Designing a minibinder against a DUF4194 protein

The target is a DUF4194 domain-containing protein from an unclassified Bacteroidota bacterium, and the sequence used here may be just one domain of it. Its binding site is a broad surface of helices and loops, where hydrophobic side chains lie among charged ones.

Target sequence: MEKIKYTDLLDYILLVLKIVRDRKPKFFVSLVSLMRVFNYNTSFGEIQEIGKYLETRGWINAIFILGDVRIQLTTSGVIYIEEKHIEIKEKYDKFIIEFRKEKTEEQLLVDVFSEQDTNEAKKPIFELIEKALVKMKEKGIDLDFTKDLEVIKVEVSKNFPDLRLIGIKLNRLASIPFLTTEITELKYYFSTPDSEIFS

Starting binder: SPDDYLSARHLRRLLRLMDALELLADDDDDDDDDEDVVAAREAIEEAMDVVFGAGDDEARVNSAILRAGFKLLRLYQRRRARR

Predicted structure:
Amino acid sequence: MEKIKYTDLLDYILLVLKIVRDRKPKFFVSLVSLMRVFNYNTSFGEIQEIGKYLETRGWINAIFILGDVRIQLTTSGVIYIEEKHIEIKEKYDKFIIEFRKEKTEEQLLVDVFSEQDTNEAKKPIFELIEKALVKMKEKGIDLDFTKDLEVIKVEVSKNFPDLRLIGIKLNRLASIPFLTTEITELKYYFSTPDSEIFS
Amino acid sequence: SPDDYLSARHLRRLLRLMDALELLADDDDDDDDDEDVVAAREAIEEAMDVVFGAGDDEARVNSAILRAGFKLLRLYQRRRARR
Repeated sequence: MEKIKYTDLLDYILLVLKIVRDRKPKFFVSLVSLMRVFNYNTSFGEIQEIGKYLETRGWINAIFILGDVRIQLTTSGVIYIEEKHIEIKEKYDKFIIEFRKEKTEEQLLVDVFSEQDTNEAKKPIFELIEKALVKMKEKGIDLDFTKDLEVIKVEVSKNFPDLRLIGIKLNRLASIPFLTTEITELKYYFSTPDSEIFS
Repeated sequence: SPDDYLSARHLRRLLRLMDALELLADDDDDDDDDEDVVAAREAIEEAMDVVFGAGDDEARVNSAILRAGFKLLRLYQRRRARR
């Protein structure tokens, strides 16, 4: 096993810490979790060595606990990453591409839409659709608009919804004033661009 | 507190979004100006903001991740439709 690979791993760790620090400067990241993310098989002893090395270089603050090391980027670490950002980013992008050579775009999208997390995330969407359907029933609105909501409901139930079809239907429904809240929130979930409406 | 560290699951979900965008946005100059690429990138950054700012709010995290996923799916579907 060549220790030179650890040098690239260390740069990848620091890059992720920079991303985290840009959003939440005081946040500590689990080093065990990072190794799982990078799909690097390692031992707890090696994780401690990595944490100690990065801390000795002054690039991270480390909290050593039973079974893990919690890490955050220091100001010195920020300077290191900013001076080397392009070089480290290029290495990381090459690593990700090489690591995932046999995965297709569809397989990556399947991973993004894991069934457990997706079902939980869809509950508010279905609630919005039902709320809109109830309002339409109370107002006696045209069956064509009710069918538009049913089409959206069917598409949302699919693993890969037809987002253009959903957008077209949402844009028709946006003309109904008493549905403005529900349709605006649904458009937020699907991020329907206004330019698609008129194409 | 649980809000003070990033869970392995949420970090992996964020990196999956980034990986999918990198693959879908394939490096041509045209991709930097593509509205769908820009929208997907912005949605992923918003998902990061939610994860790091309200990571204990699972509903908000799941919604932000789902929304970013829909942006990536639209990018994929529109590029496939051009074939």

The binder has 83 residues and three helices. Its first helix lies against target residues including V37, L108 and V112, its second meets the target's R23 and K24, and its third runs past the target's F113, L163 and Y189. All structures and binding outcomes here are computed predictions, not measurements. Each candidate is made from the current lead, the best design so far, and compared with it.

The first candidate carries S63→R in the third helix, which is predicted to boost binding. Serine only grazes the target's A121 and Y189. The longer arginine lies against target Y188 and Y189 and forms a salt bridge with E185, so it probably suits both the aromatic surface and the acid beside it. This design becomes the current lead.

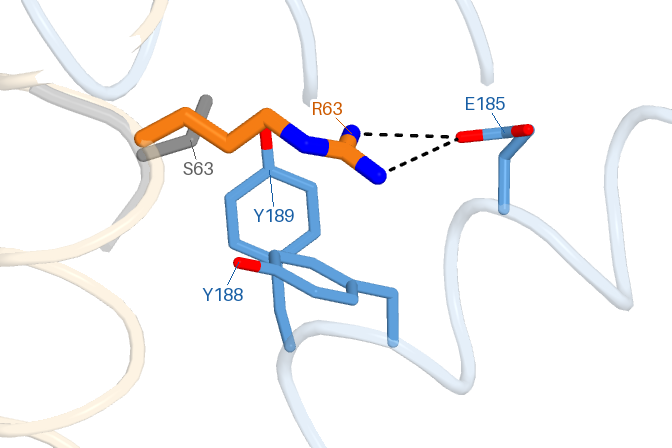
S63→R beside target E185, Y188 and Y189, with the old side chain in gray, the new one in orange and target residues in blue. Each close-up shows one of several predicted models, with close polar atoms joined by dashes; the description keeps to bonds found in a majority of the models.

Combining L15→V, E35→I, F70→W and L73→N is expected to reduce affinity sharply. Tryptophan reaches target I125 and V156 but gives up F113, while asparagine puts a polar group against target F113 and F160, where leucine is probably the better match. Binder position 15 stays marginal, position 35 leaves target D194, and the binder's R63 loses its salt bridge. No single mutation can be blamed.

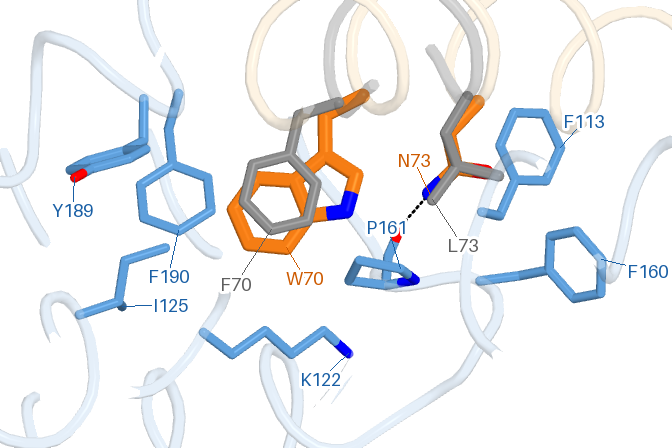
F70→W and L73→N among target F113, I125, F160, P161, Y189 and F190.

With D49→S, R63→Q, L73→M and Q77→K, the design is far less likely to bind, by the model. Glutamine at 63 keeps the target's tyrosines but loses the bridge to E185, and lysine at 77 drops the hydrogen bonds to the backbone of target P161 and L163. Methionine stays against target F113 and F160, and serine finds target K24. The lost polar contacts may be responsible, though the whole binder also shifts.

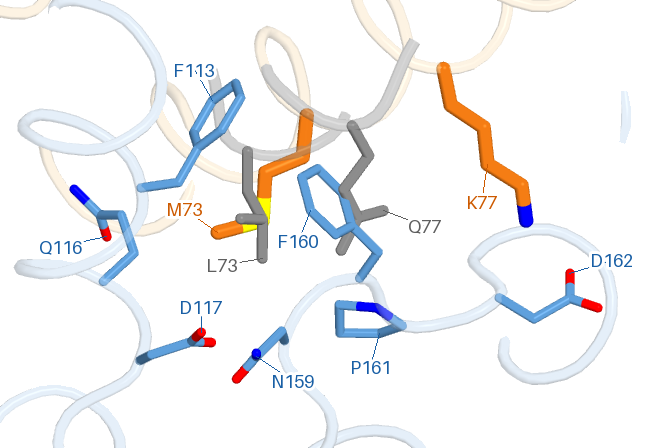
L73→M and Q77→K near target F113, Q116, F160 and P161.

The set Y5→Q, R16→H, K71→L and L73→D is predicted to diminish binding greatly. Aspartate places a charge against the target's F113 and F160, which is probably costly on a hydrophobic surface. Other changes cloud the picture: binder position 5 lets go of the target, position 71 loses its hydrogen bond to target S191, position 16 moves from target D111 to L108 and V112, and the binder settles differently.

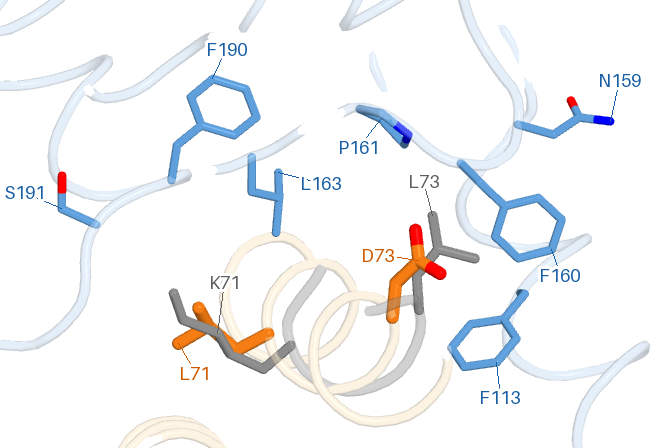
L73→D and K71→L with target F113, F160, L163, F190 and S191.

On its own, R63→Y is expected to reduce affinity by a large margin. Tyrosine still rests against target Y188 and Y189, but it cannot form the salt bridge with E185, and the binder's E46 loses a hydrogen bond to Y188. Contact with the rings alone appears to be no substitute for arginine's charge and flexible reach.

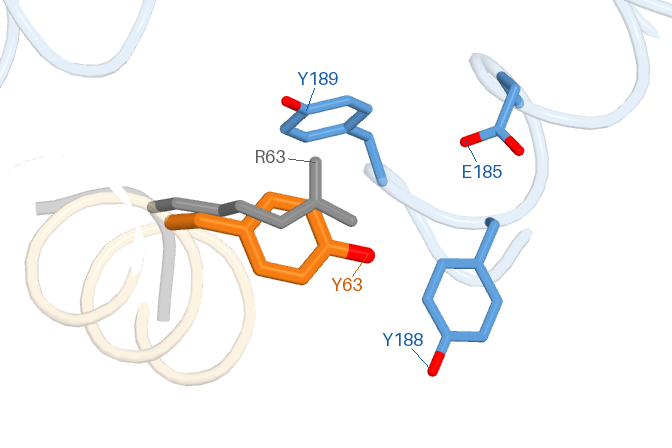
R63→Y beside target E185, Y188 and Y189.

Pairing R13→F with E46→K makes binding less likely in the model. In the first helix, phenylalanine still touches target D117 but offers it no opposite charge. In the second, lysine loses the hydrogen bond that glutamate makes to target Y188. Either loss could account for the decline.

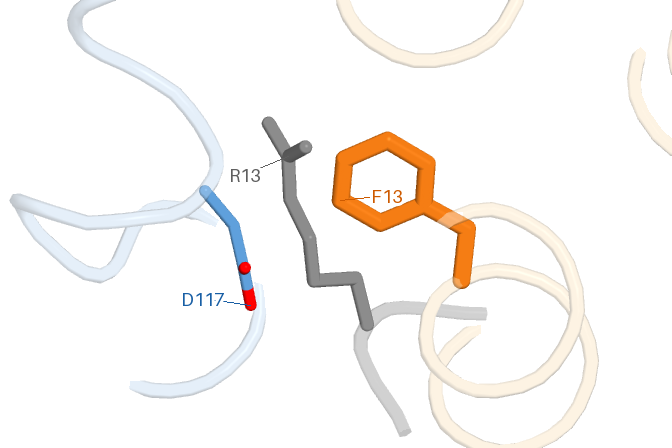
R13→F next to target D117.

The candidate with L23→V and G53→D is predicted to boost binding. Valine, in the first helix, keeps contact with target L108 while leaving E105. In the second helix, aspartate forms a salt bridge with target K24, which glycine hardly reaches. The new charge pair is a plausible cause, although neither mutation is tested alone. Both are carried into the current lead.

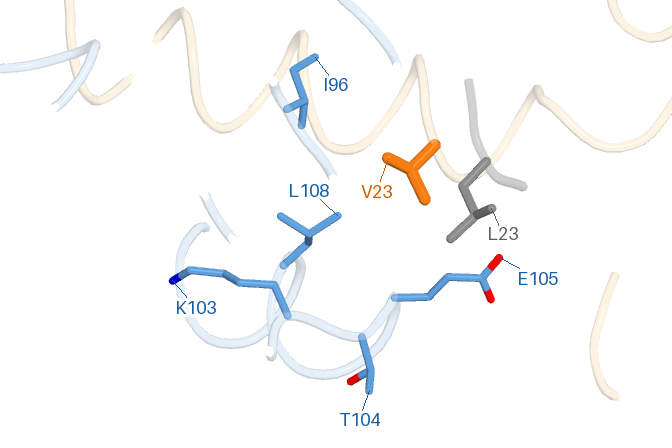
L23→V near target I96, E105 and L108.

R9→A leaves predicted binding about the same. Alanine removes a salt bridge from the first helix to target D117 and makes no lasting contact of its own. The binder's R13 also pairs with D117, which may make the arginine at 9 dispensable. The current lead keeps R9.

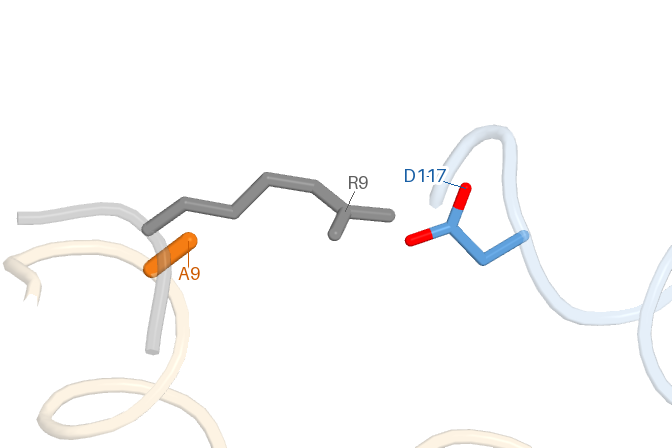
R9→A next to target D117.

N62→I, in the third helix, is expected to reduce affinity. Both side chains touch target A121, so the local contact does not explain the result. Farther away, the binder's R9 and R16 lose their interactions with target D117 and D111, respectively.

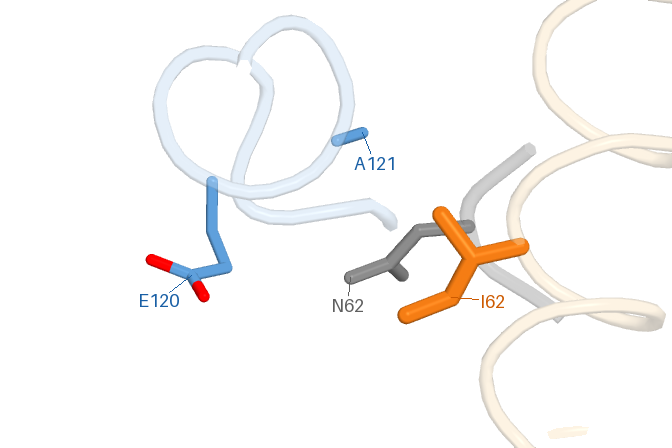
N62→I beside target E120 and A121.

With R12→E, the design is about as likely to bind as before, by the model. Arginine only brushes target V37, whereas glutamate sits against S33 and V37 and forms a salt bridge with R36. Losses elsewhere, including the bridge from binder E22 to target K89, may cancel that gain. The mutation is not kept.

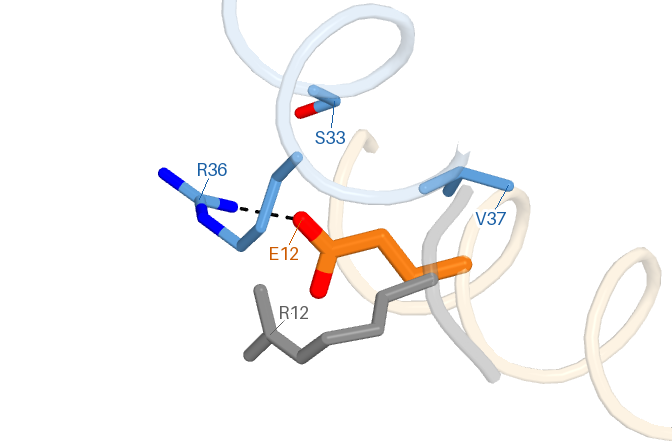
R12→E with target S33, R36 and V37.

Q77→R is predicted to diminish binding. Glutamine hydrogen-bonds to the target backbone at P161 and L163, while arginine bonds at F160 and P161 and leans on F160. Glutamine's amide can both donate and accept hydrogen bonds, which may fit this loop better than a longer side chain that only donates.

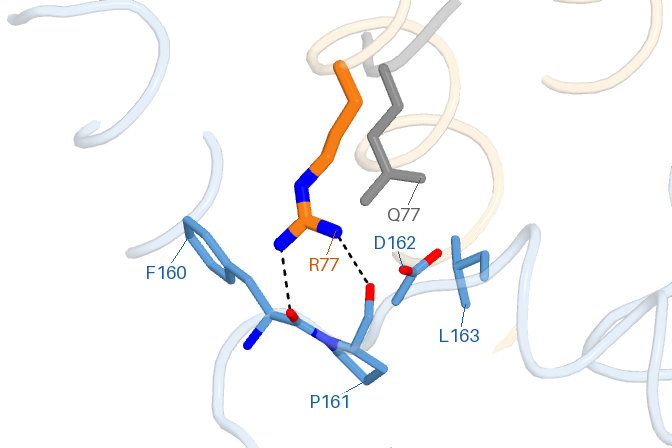
Q77→R along target F160, P161, D162 and L163.

Together, D19→R and F52→L leave expected affinity essentially unchanged. Binder position 19 exchanges target I96 and a salt bridge with R100 for contact with F99. Leucine at 52 keeps target V20, K24 and F27 but no longer reaches R23. Both positions may be tolerant, or the effects may offset each other, and the current lead stands.

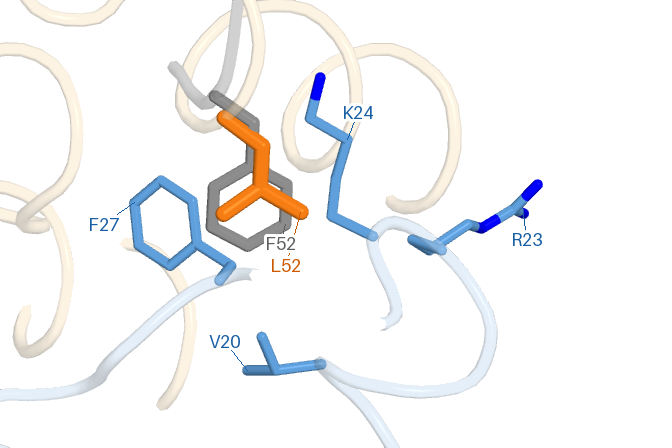
F52→L among target V20, R23, K24 and F27.

A candidate combining D4→I, L11→F, E42→R and F70→Y is expected to enhance affinity. In the binder's opening loop, isoleucine lies against target K24, F27 and V29, keeping a backbone hydrogen bond with F28 and adding one with S30. The binder's S1 and P2 also settle onto that target loop. Phenylalanine at 11 trades target L34 for V16 and I19 while holding V37. Tyrosine at 70 keeps the same neighbors, and position 42 has no stable contact before or after. The loop pairing and fuller hydrophobic packing are likely contributors, but the credit cannot be divided. All four mutations enter the current lead.

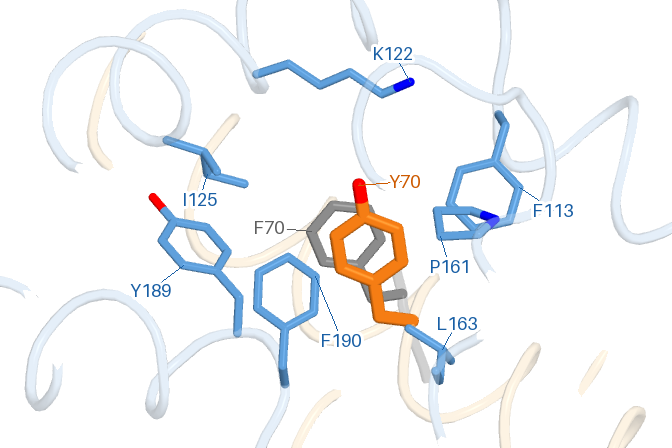
F70→Y among target F113, P161, L163, Y189 and F190.

I4→W, R9→N, A39→I and R63→N together make the design much less likely to bind, by the model. Tryptophan, perhaps too bulky for the loop, moves to target I63, and the backbone pairing with target F28 and S30 disappears. The asparagines give up salt bridges to target D117 and E185, and isoleucine at 39 leaves target P193. Given the earlier single mutations, the loss at binder position 63 probably matters more than that at 9.

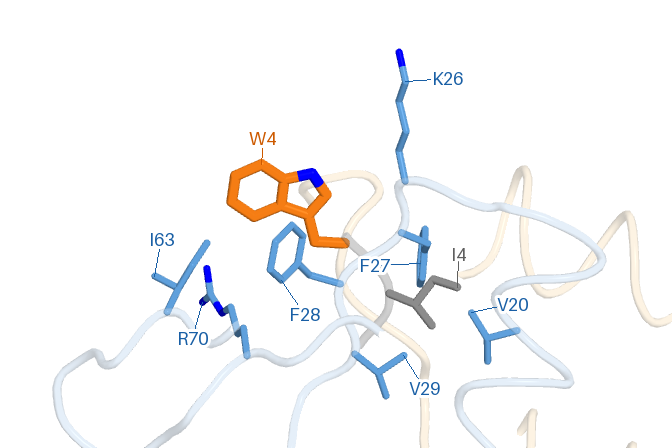
I4→W with target F27, F28, V29, I63 and R70.

M48→L with N62→D is predicted to diminish binding strongly. Leucine retains little of methionine's contact with target R23. Aspartate still touches target A121, but brings a negative charge near the target's acidic D117 and E120. Repulsion and lost packing are both possible causes, and the contacts do not settle the matter.

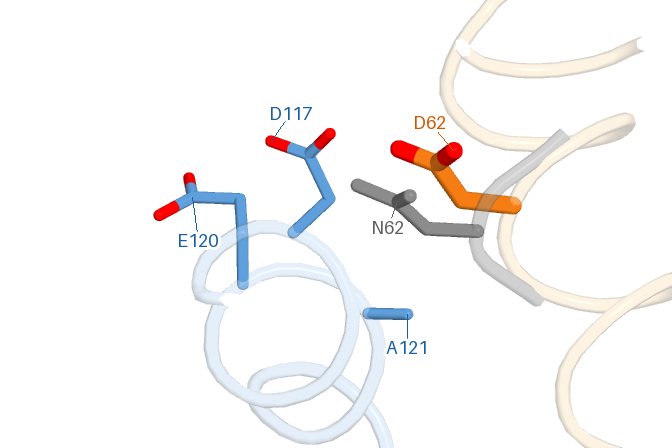
N62→D near target D117, E120 and A121.

The single mutation F11→V is expected to reduce affinity. Valine keeps target V37 but falls short of V16 and I19, and the binder's S1 and P2 lose their hold on target F27 and F28. This suggests that a large hydrophobic side chain at 11 fills the site better and may help seat the opening loop.

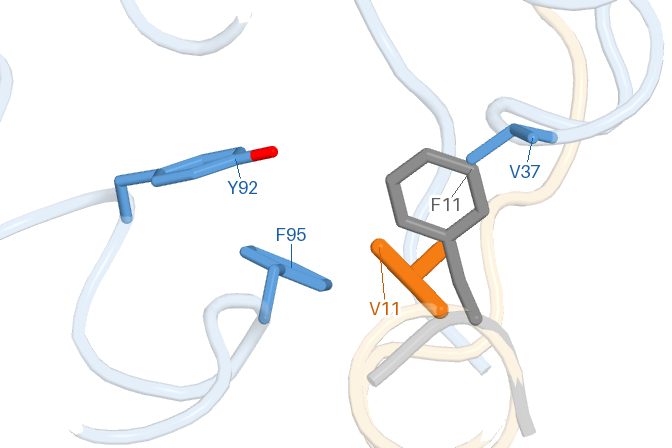
F11→V near target V37, Y92 and F95, with the old binder laid onto the new pose.

A39→G makes little difference to predicted binding. Removing the methyl group from this second-helix position leaves only a faint contact with target P193, so that contact seems to contribute little. The current lead retains alanine.

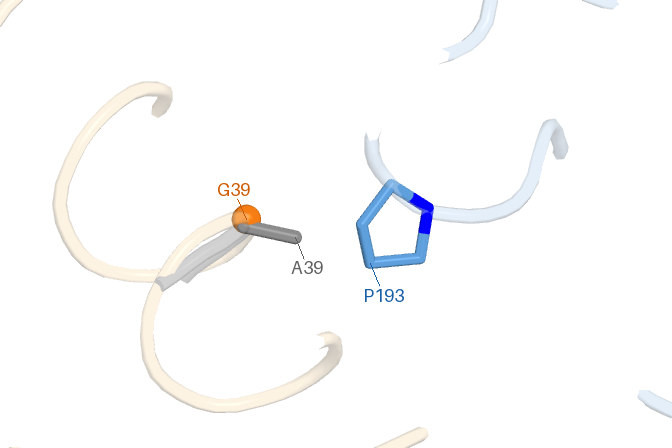
A39→G beside target P193.

Bringing R12→E and D19→R together leaves the design about equally likely to bind in the model. Glutamate again forms a salt bridge with target R36. Arginine at 19 removes a like-charge encounter with target D93, touches F99 and L108, and takes over the hydrogen bond to the V37 backbone from binder position 12. Lost contacts at the binder's S1 and P2 may offset these gains, and neither mutation is kept.

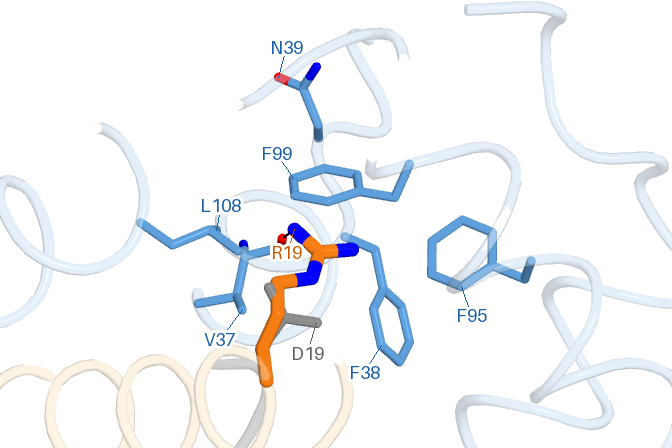
D19→R near target V37, F99 and L108, with the old binder laid onto the new pose.

The best design overall carries D4→I, L11→F, L23→V, E42→R, G53→D, S63→R and F70→Y. By the model, it is far more likely to bind than the starting design, and its interface is predicted with confidence.

Final binder: SPDIYLSARHFRRLLRLMDALEVLADDDDDDDDDEDVVAARRAIEEAMDVVFDAGDDEARVNRAILRAGYKLLRLYQRRRARR

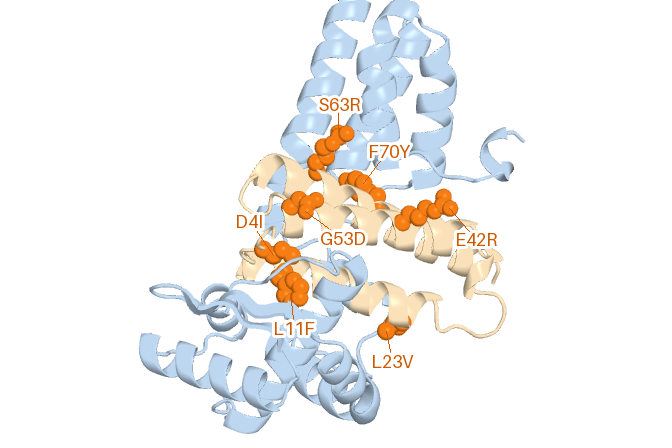
The whole final complex, with the target in pale blue, the binder in pale orange and side chains that differ from the start as orange spheres.

The predictions favor a binder whose third helix combines hydrophobic packing with well-placed polar groups. The clearest preference is for arginine at 63, lying along target Y188 and Y189 and pairing with E185. Glutamine at 77 suits the target backbone at P161 and L163, and asparagine is favored at 62 for unclear reasons. Combined mutations point, less firmly, to phenylalanine or tyrosine at 70 and leucine at 73 against the hydrophobic patch around target F113.

Elsewhere, the predictions favor a large hydrophobic residue at binder position 11 that reaches target V16 and I19. Features supported only in combination include isoleucine at 4 in a loop paired with target F28 and S30, arginine at 13 facing target D117, glutamate at 46 by target Y188, and aspartate at 53 opposite target K24. Binder positions 9, 12, 19 and 39 look more forgiving, and an extra salt bridge does not by itself raise predicted affinity. The changes to avoid are removing the charge at 63, shrinking 11 to valine, putting a basic residue at 77 or isoleucine at 62, and probably placing polar groups at 73 or tryptophan at 4.